The binder, a nanobody, covers a patch of strands and neighbouring loops on the VCH-CASS1 chain domain-containing protein, an integron cassette protein from Bacteroidota. Exposed tryptophans lie there among charged side chains, most of them basic. All structures here are modelled, and every effect on binding is a prediction rather than a measurement.

Target sequence, possibly one domain of the protein: MDRADHHAGNVEGVSLALLGAIVWKSDKEIEVREYNGSPANMIWFWVDGNRYAMSYNHSTEQIELKERTHKGGVLHSFDNTTSYQEIIEIFNNL

Starting nanobody: QVQLAETGGGLVQPGGARTLSCAASESILSMDILGWYRQAPGKPRELVAEIFSGGTIHYGDSLKGRFTISRDNAANTVNLQMNNLAPEDTALYYCNAERFVGGEEYDYWGQGTQVTVSS

A model of the two together, with the target as the first chain:
Amino acid sequence: MDRADHHAGNVEGVSLALLGAIVWKSDKEIEVREYNGSPANMIWFWVDGNRYAMSYNHSTEQIELKERTHKGGVLHSFDNTTSYQEIIEIFNNL
Amino acid sequence: QVQLAETGGGLVQPGGARTLSCAASESILSMDILGWYRQAPGKPRELVAEIFSGGTIHYGDSLKGRFTISRDNAANTVNLQMNNLAPEDTALYYCNAERFVGGEEYDYWGQGTQVTVSS
């Protein structure tokens, strides 16, 4: 296992699908935050005027999607068991 | 715990201008996103403007160049310049700061300052 690229292997595959879904649905520029020169650990994107945040939660070993609202919190969680159909459905209903 | 305090609200005539200011109890440089939101009676709260730590700015769709967000690092404030105000801009305006630490969101809100544009 390569330490430099480790995303906690539980999410490596789903990460690629989620990036594709973000590019597919975003209607404004995608914002990323890099950490110590590593690949982005925070992604912000917009759909229909709503801002979303996507990041890895080390405690649950899942990627989390959060919506910017006064009722915020984790909207969806993803790992390598999450199907492509589930991702498509989630992003179609944003 | 970060505390945010808004100032600058009040009564404004149509076509007028107003600057809102938000003082923070911690350095605004430690925040990922700083923003202004507003809520009119009976309506959901909506984004007015936000500024990312890297300098990228986004405005709410309905505001079309009338409002400008800025940071004053020396004063440790986040400011909103509002121009050409209309009665539909009447709302409680909230300062907001977000910080993400290890993916966990820390979300801070002020108590709001009322802006009222006479009809």

Numbering runs sequentially along each chain, without an antibody numbering scheme. Changes are always in the binder, and target residues are marked as such.

At the start, the binder's CDR1 and CDR2 loops rest against target E31, R33, W44, W46 and R51. CDR3 lays F100 on a hydrophobic patch and points acidic side chains at target R68. Each mutant is made from the best design so far and compared with it.

## Mutant 1

Is predicted binding lost with F100M+G103N+E105D?

Result: Yes, it declines sharply, and the model finds no reliable pose. In CDR3, F100 packs on target M42, W44 and A53, the G103 backbone hydrogen-bonds to target K66, and E105 pairs with target R68. The changes remove a ring, restrict the backbone and shorten an acid, and any of these could be responsible.

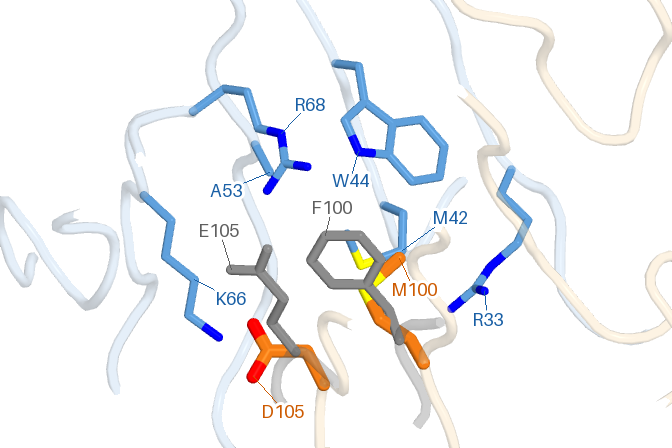
F100M and E105D on the earlier pose near target M42, W44 and R68, with old side chains gray, new ones orange and target residues blue. Here and below, any dashes link polar atoms that lie close in one sampled model; the description keeps to bonds found in a majority of the models.

## Mutant 2

Is T56R+N96W+D107W a predicted improvement or a regression?

Result: A large regression, with no dependable placement. T56 in CDR2 hydrogen-bonds to target E31, while N96 and D107 in CDR3 hold target R68 by a hydrogen bond and a salt bridge. Bulky tryptophans probably replace those small polar partners poorly.

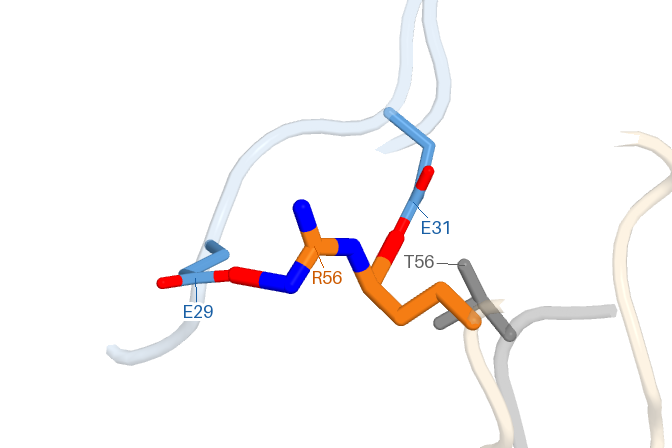
T56R beside target E29 and E31.

## Mutant 3

How does I33E+E98D affect modelled recognition of the target?

Result: Recognition suffers badly, and docking becomes uncertain. I33 in CDR1 packs on target W44, and E98 in CDR3 forms salt bridges with target R51 and R68. Glutamate may be too polar for the tryptophan face, and aspartate too short to span the arginines.

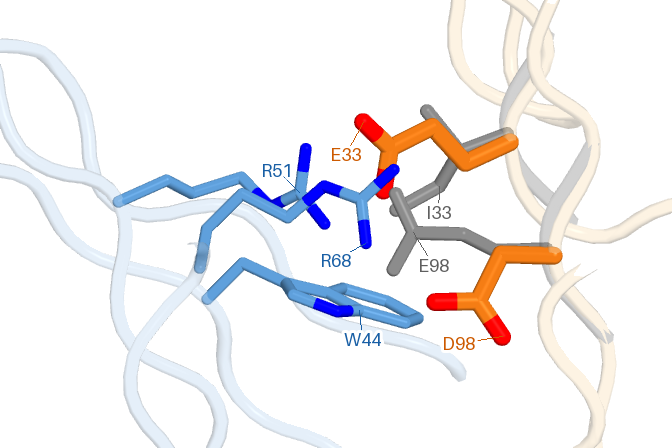
E98D and I33E on the earlier pose, with target W44, R51 and R68.

## Mutant 4

Does H58Y+E104D cost predicted binding?

Result: Yes, a great deal, and no convincing complex emerges. H58 in CDR2 packs on target W46, whereas E104 in CDR3 only grazes target K66. The larger ring at 58 is a suspect, but these contacts do not explain so large a fall.

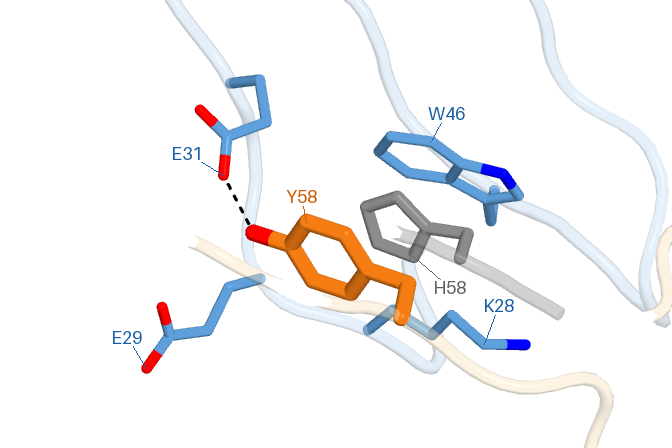
H58Y near target K28, E31 and W46.

## Mutant 5

Does T56V+H58F+E105Q move modelled binding forward or back?

Result: Far back, leaving the binder's position unresolved. Valine lacks the hydroxyl that T56 offers target E31, phenylalanine puts a nonpolar ring where H58 meets target W46, and glutamine lacks the charge that E105 offers target R68. The combined loss of polar attraction may be too much.

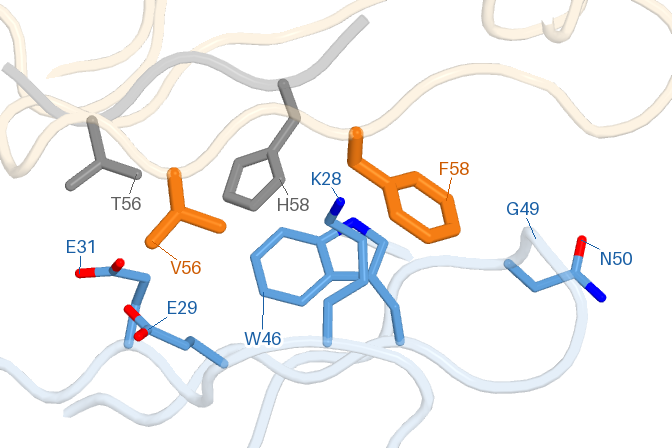
H58F and T56V near target E29, E31 and W46.

## Mutant 6

What does D32Y+E105D do to predicted recognition?

Result: It suffers severely, with no trustworthy pose. D32 in CDR1 forms a salt bridge with target R33 and packs on target W44. Tyrosine cannot supply that charge, and the shorter acid at 105 may struggle to reach target R68.

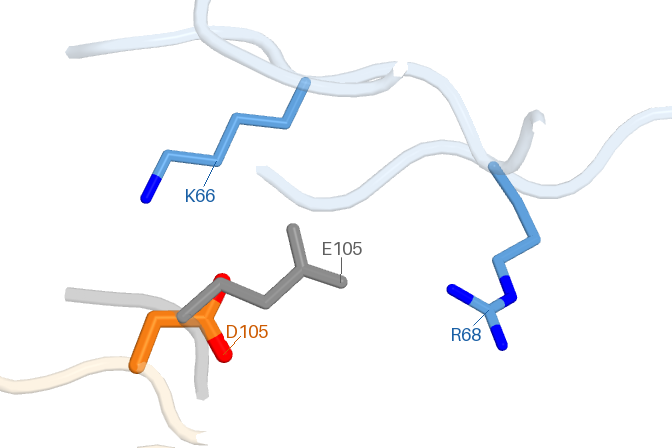
E105D on the earlier pose, with target K66 and R68.

## Mutant 7

Is binding expected to weaken with F52W+Y59W?

Result: Yes, it declines. In CDR2, W52 keeps the packing of F52 on target E31, W44 and W46 and extends to target R33 and R51. Position 59, previously without a steady contact, gains a backbone hydrogen bond to target K28.

However, I33 leaves target W44, D32 stops packing on target R33, and H58 replaces T56 as the hydrogen-bond partner of target E31. The larger rings may gain contact at their neighbours' expense.

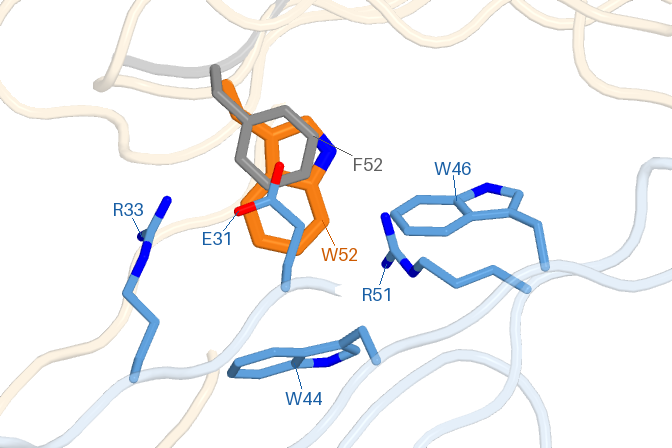
F52W with target E31, R33, W44, W46 and R51, the old binder laid onto the new pose.

## Mutant 8

Is I33L+E98N a modelled gain or a setback?

Result: A setback. L33 still packs on target W44, but neutral N98 gives up the salt bridges to target R51 and R68 and also settles on that tryptophan. The pose shifts: E104 gains a salt bridge to target K71, while T56 loses target E31 and N96 loses target R68. The charge at 98 plausibly helps hold the binder in register.

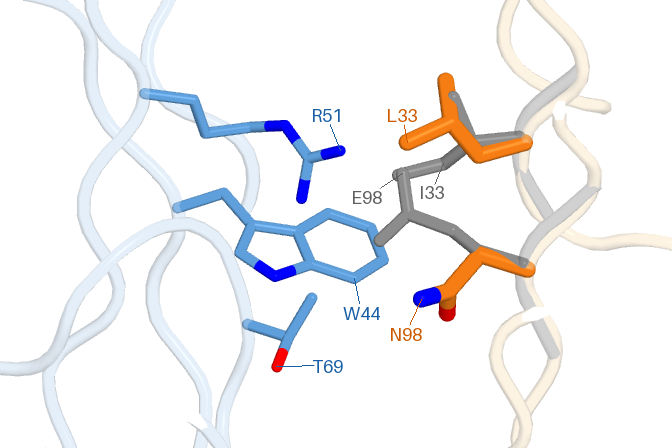
E98N and I33L with target W44, R51 and T69, the old binder laid onto the new pose.

## Mutant 9

How well is H58Y+E98D predicted to recognise the target?

Result: Far less well, and the model cannot settle on a pose. This again enlarges the ring against target W46 and shortens the acid between target R51 and R68. Both changes appear in earlier poor mutants, but never alone, so the blame cannot be divided.

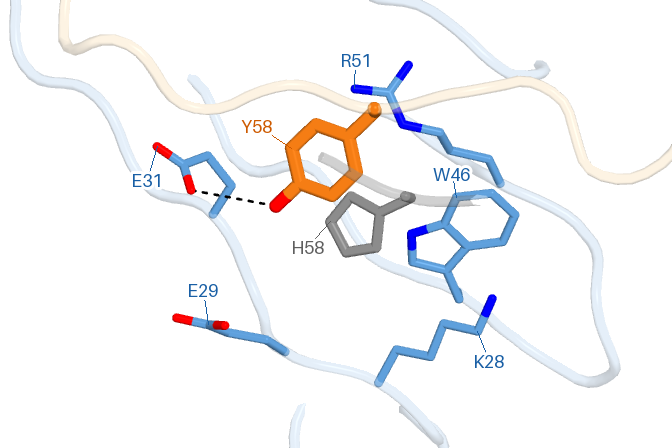
H58Y near target E31, W46 and R51.

## Mutant 10

Is predicted binding lost with I33W+F100Y?

Result: No, it is gained, and both changes carry forward. Where I33 touches only target W44, W33 also packs on target E31 and R51. Y100 keeps the backbone hydrogen bond to target R33 and the packing on target M42, W44 and A53. A broad indole suits aromatic and arginine neighbours, which may explain the gain, though neither change is tested alone.

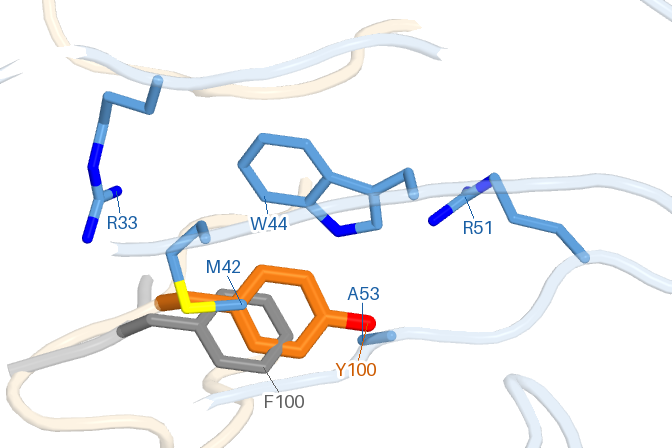
F100Y with target R33, M42, W44 and A53.

## Mutant 11

Is Y100P+D107Y a predicted improvement or a regression?

Result: A steep regression, without a credible docking. Proline removes the ring lying on target M42, W44 and A53, along with the backbone NH that may bond to target R33. Tyrosine at 107 cannot form the salt bridge to target R68.

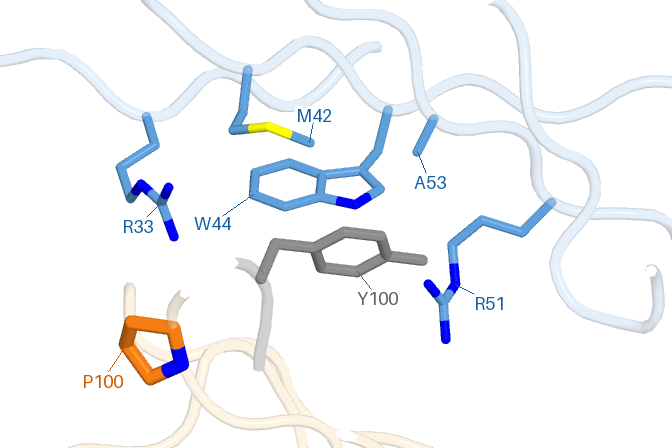
Y100P on the earlier pose, with target R33, M42, W44 and A53.

## Mutant 12

How does E50M+Y100R affect modelled recognition?

Result: Recognition improves, and both changes join the best design so far. In CDR2, E50 packs on target W46 and pairs with target R51, whereas M50 only brushes that arginine. R100 packs on target Y35 and M42, giving up target R33, W44 and A53.

The pose shifts. D32 gains a hydrogen bond to target Y35, and framework Y37 bonds to the backbone of target T69, while N96 releases target R68 and G103 releases target K66. The benefit may come from this reseating, since the changed residues themselves lose contact.

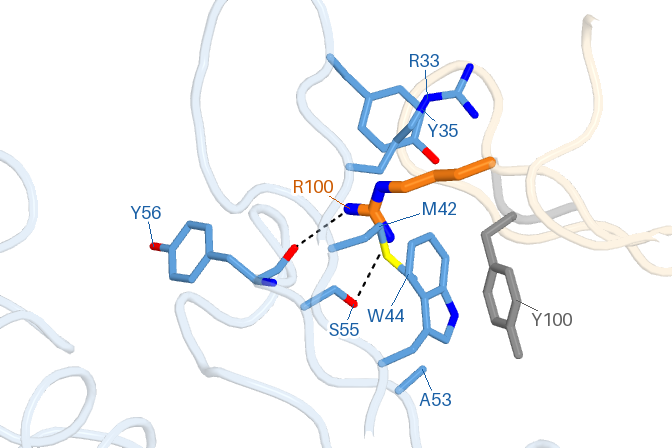
Y100R with target R33, Y35, M42 and W44.

## Mutant 13

Does F52P+R100N cost predicted binding?

Result: Yes, heavily, and the pose becomes unreliable. Proline removes the ring packed on target E31 and W44 and may distort CDR2. Asparagine is probably too short to lie along target Y35 and M42 as R100 does.

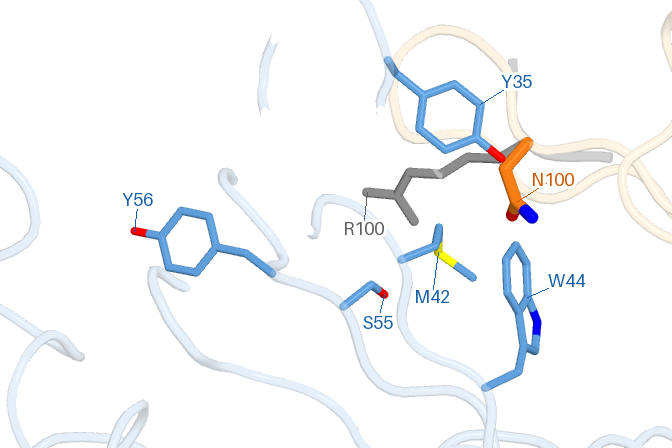
R100N on the earlier pose, with target Y35, M42 and W44.

## Mutant 14

Does F52Y+R100Y move modelled binding forward or back?

Result: Neither; it performs on par and is not kept. Y52 retains target E31 and W44 and adds a hydrogen bond to the backbone of target V32. Y100 keeps target M42 and regains the backbone bond to target R33, but both it and D32 lose touch with target Y35. The gains and losses seem to cancel.

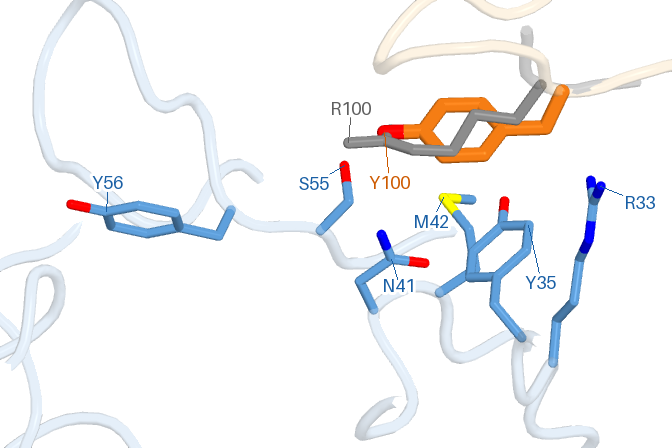
R100Y with target R33, Y35 and M42.

## Mutant 15

What does W33I+R100F do to predicted recognition?

Result: It suffers greatly. W33 spans target E31, W44, W46 and R51, but I33 reaches only the first tryptophan. F100 keeps target Y35 and M42 and adds target N41. Elsewhere, D32 loses target Y35 and W44, and Y37 loses its bond to target T69. The smaller residue at 33 is the likelier cause, though it is not isolated.

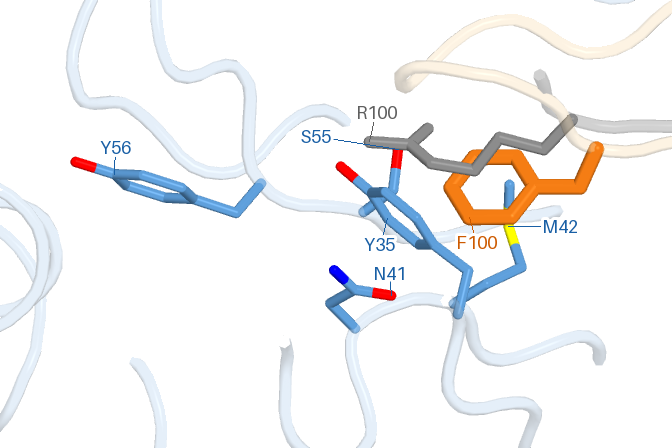
R100F with target Y35, N41 and M42.

## Mutant 16

Is binding expected to weaken with F52Y+Y59W+D107Y?

Result: Yes, drastically, with no clear placement. F52 packs on target E31 and W44, Y59 skims target K28, and D107 now forms salt bridges with target R68 and K71. Since mutant 14 accommodates Y52, suspicion falls on the lost charge at 107 or the added bulk at 59.

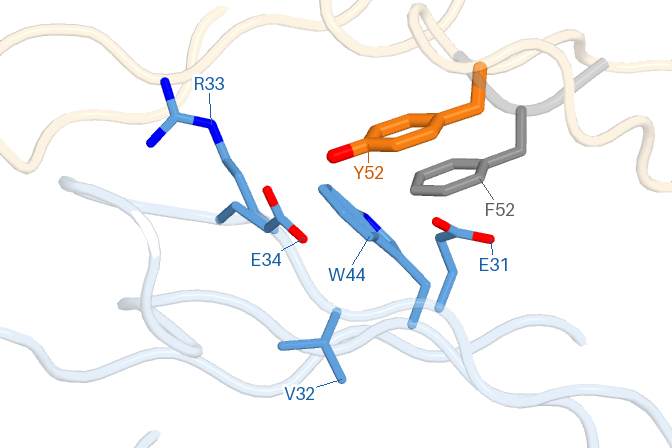
F52Y with target E31, V32 and W44.

## Mutant 17

Is D32Y+W33F a modelled gain or a setback?

Result: A major setback, and the complex is left uncertain. Tyrosine removes the charge through which D32 pairs with target R33, beside its hydrogen bond to target Y35. Phenylalanine probably covers less of target E31, W44, W46 and R51 than W33 does.

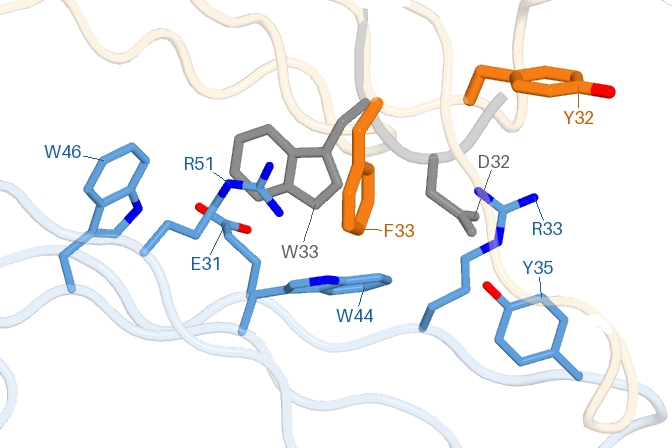
W33F and D32Y on the earlier pose, with target R33, Y35, W44 and W46.

## Mutant 18

How well is D32E+D107S predicted to recognise the target?

Result: Much less well, with no firm pose. E32 keeps the charge facing target R33, but its extra length may fit poorly. S107 cannot form salt bridges with target R68 and K71. Small and large replacements at 107 both appear in poor mutants, suggesting that its charge matters.

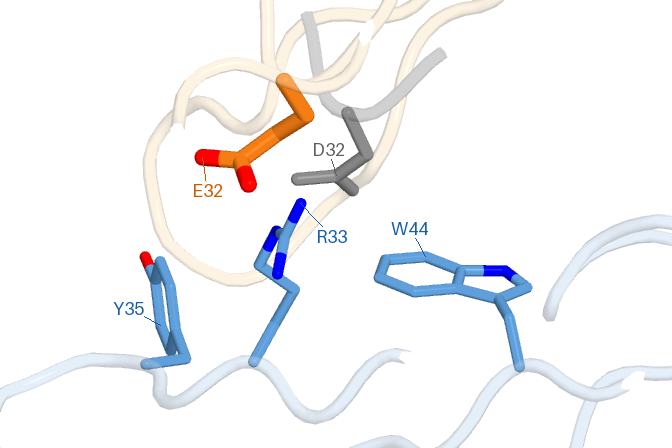
D32E with target R33, Y35 and W44.

## Mutant 19

Is predicted binding lost with F52Y+I57A+R100Y?

Result: No, it is gained, and all three changes are kept. Y52 again adds a hydrogen bond to the backbone of target V32. Y100 trades target Y35 for packing on target W44, a backbone bond to target R33 and a hydrogen bond to target R68, while keeping target M42. The backbones of Y59 and G103 bond to target K28 and K66, respectively.

Only I57A separates this from mutant 14, so it makes the difference in this setting. Neither residue at 57 steadily touches the target, so direct contacts do not explain why; alanine may let CDR2 settle differently.

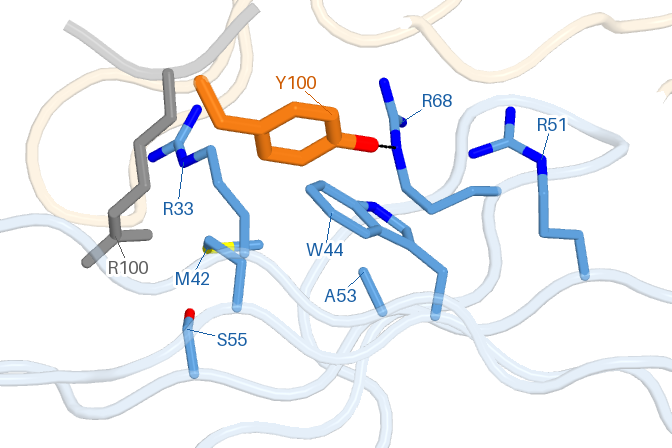
R100Y with target R33, M42, W44 and R68.

## The overall best design

Mutant 19 is the best overall, carrying I33W+E50M+F52Y+I57A+F100Y relative to the start. It is predicted to bind far better, with a confidently modelled interface.

Final sequence: QVQLAETGGGLVQPGGARTLSCAASESILSMDWLGWYRQAPGKPRELVAMIYSGGTAHYGDSLKGRFTISRDNAANTVNLQMNNLAPEDTALYYCNAERYVGGEEYDYWGQGTQVTVSS

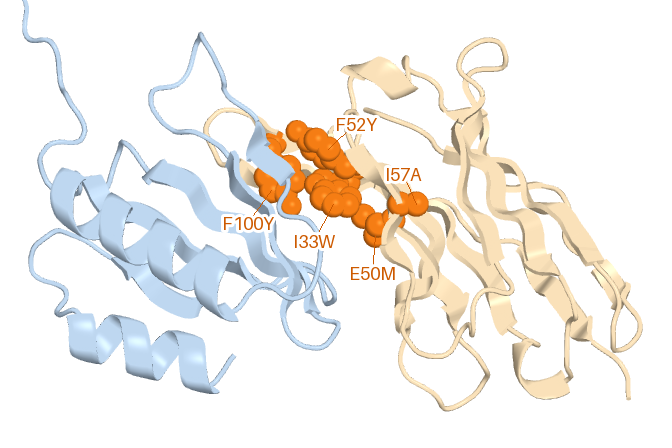
The whole final complex, target pale blue and binder pale orange, with side chains that differ from the start as orange spheres.

## What this target wants

The predictions favor aromatic cover around target W44. Binder W33 supplies a broad ring, while Y52 and Y100 combine packing with hydrogen bonds. Position 100 also accommodates arginine in a shifted pose. Beside them, binder H58 packs on target W46 and hydrogen-bonds to it, and alanine is preferred at 57.

They also favor acids facing the target's basic residues: binder D32 for target R33, E98 for target R51, R68 and K71, E105 for target K66, and D107 for target R68 and K71. Not every salt bridge is needed, since the one from binder E50 is lost in an improved design.

The predictions argue against neutralising or resizing the retained acids, shrinking binder W33, putting proline at 52 or 100, and placing bulkier rings at 58 or 59. Because every mutant combines changes, these cautions are inferences from the overall pattern.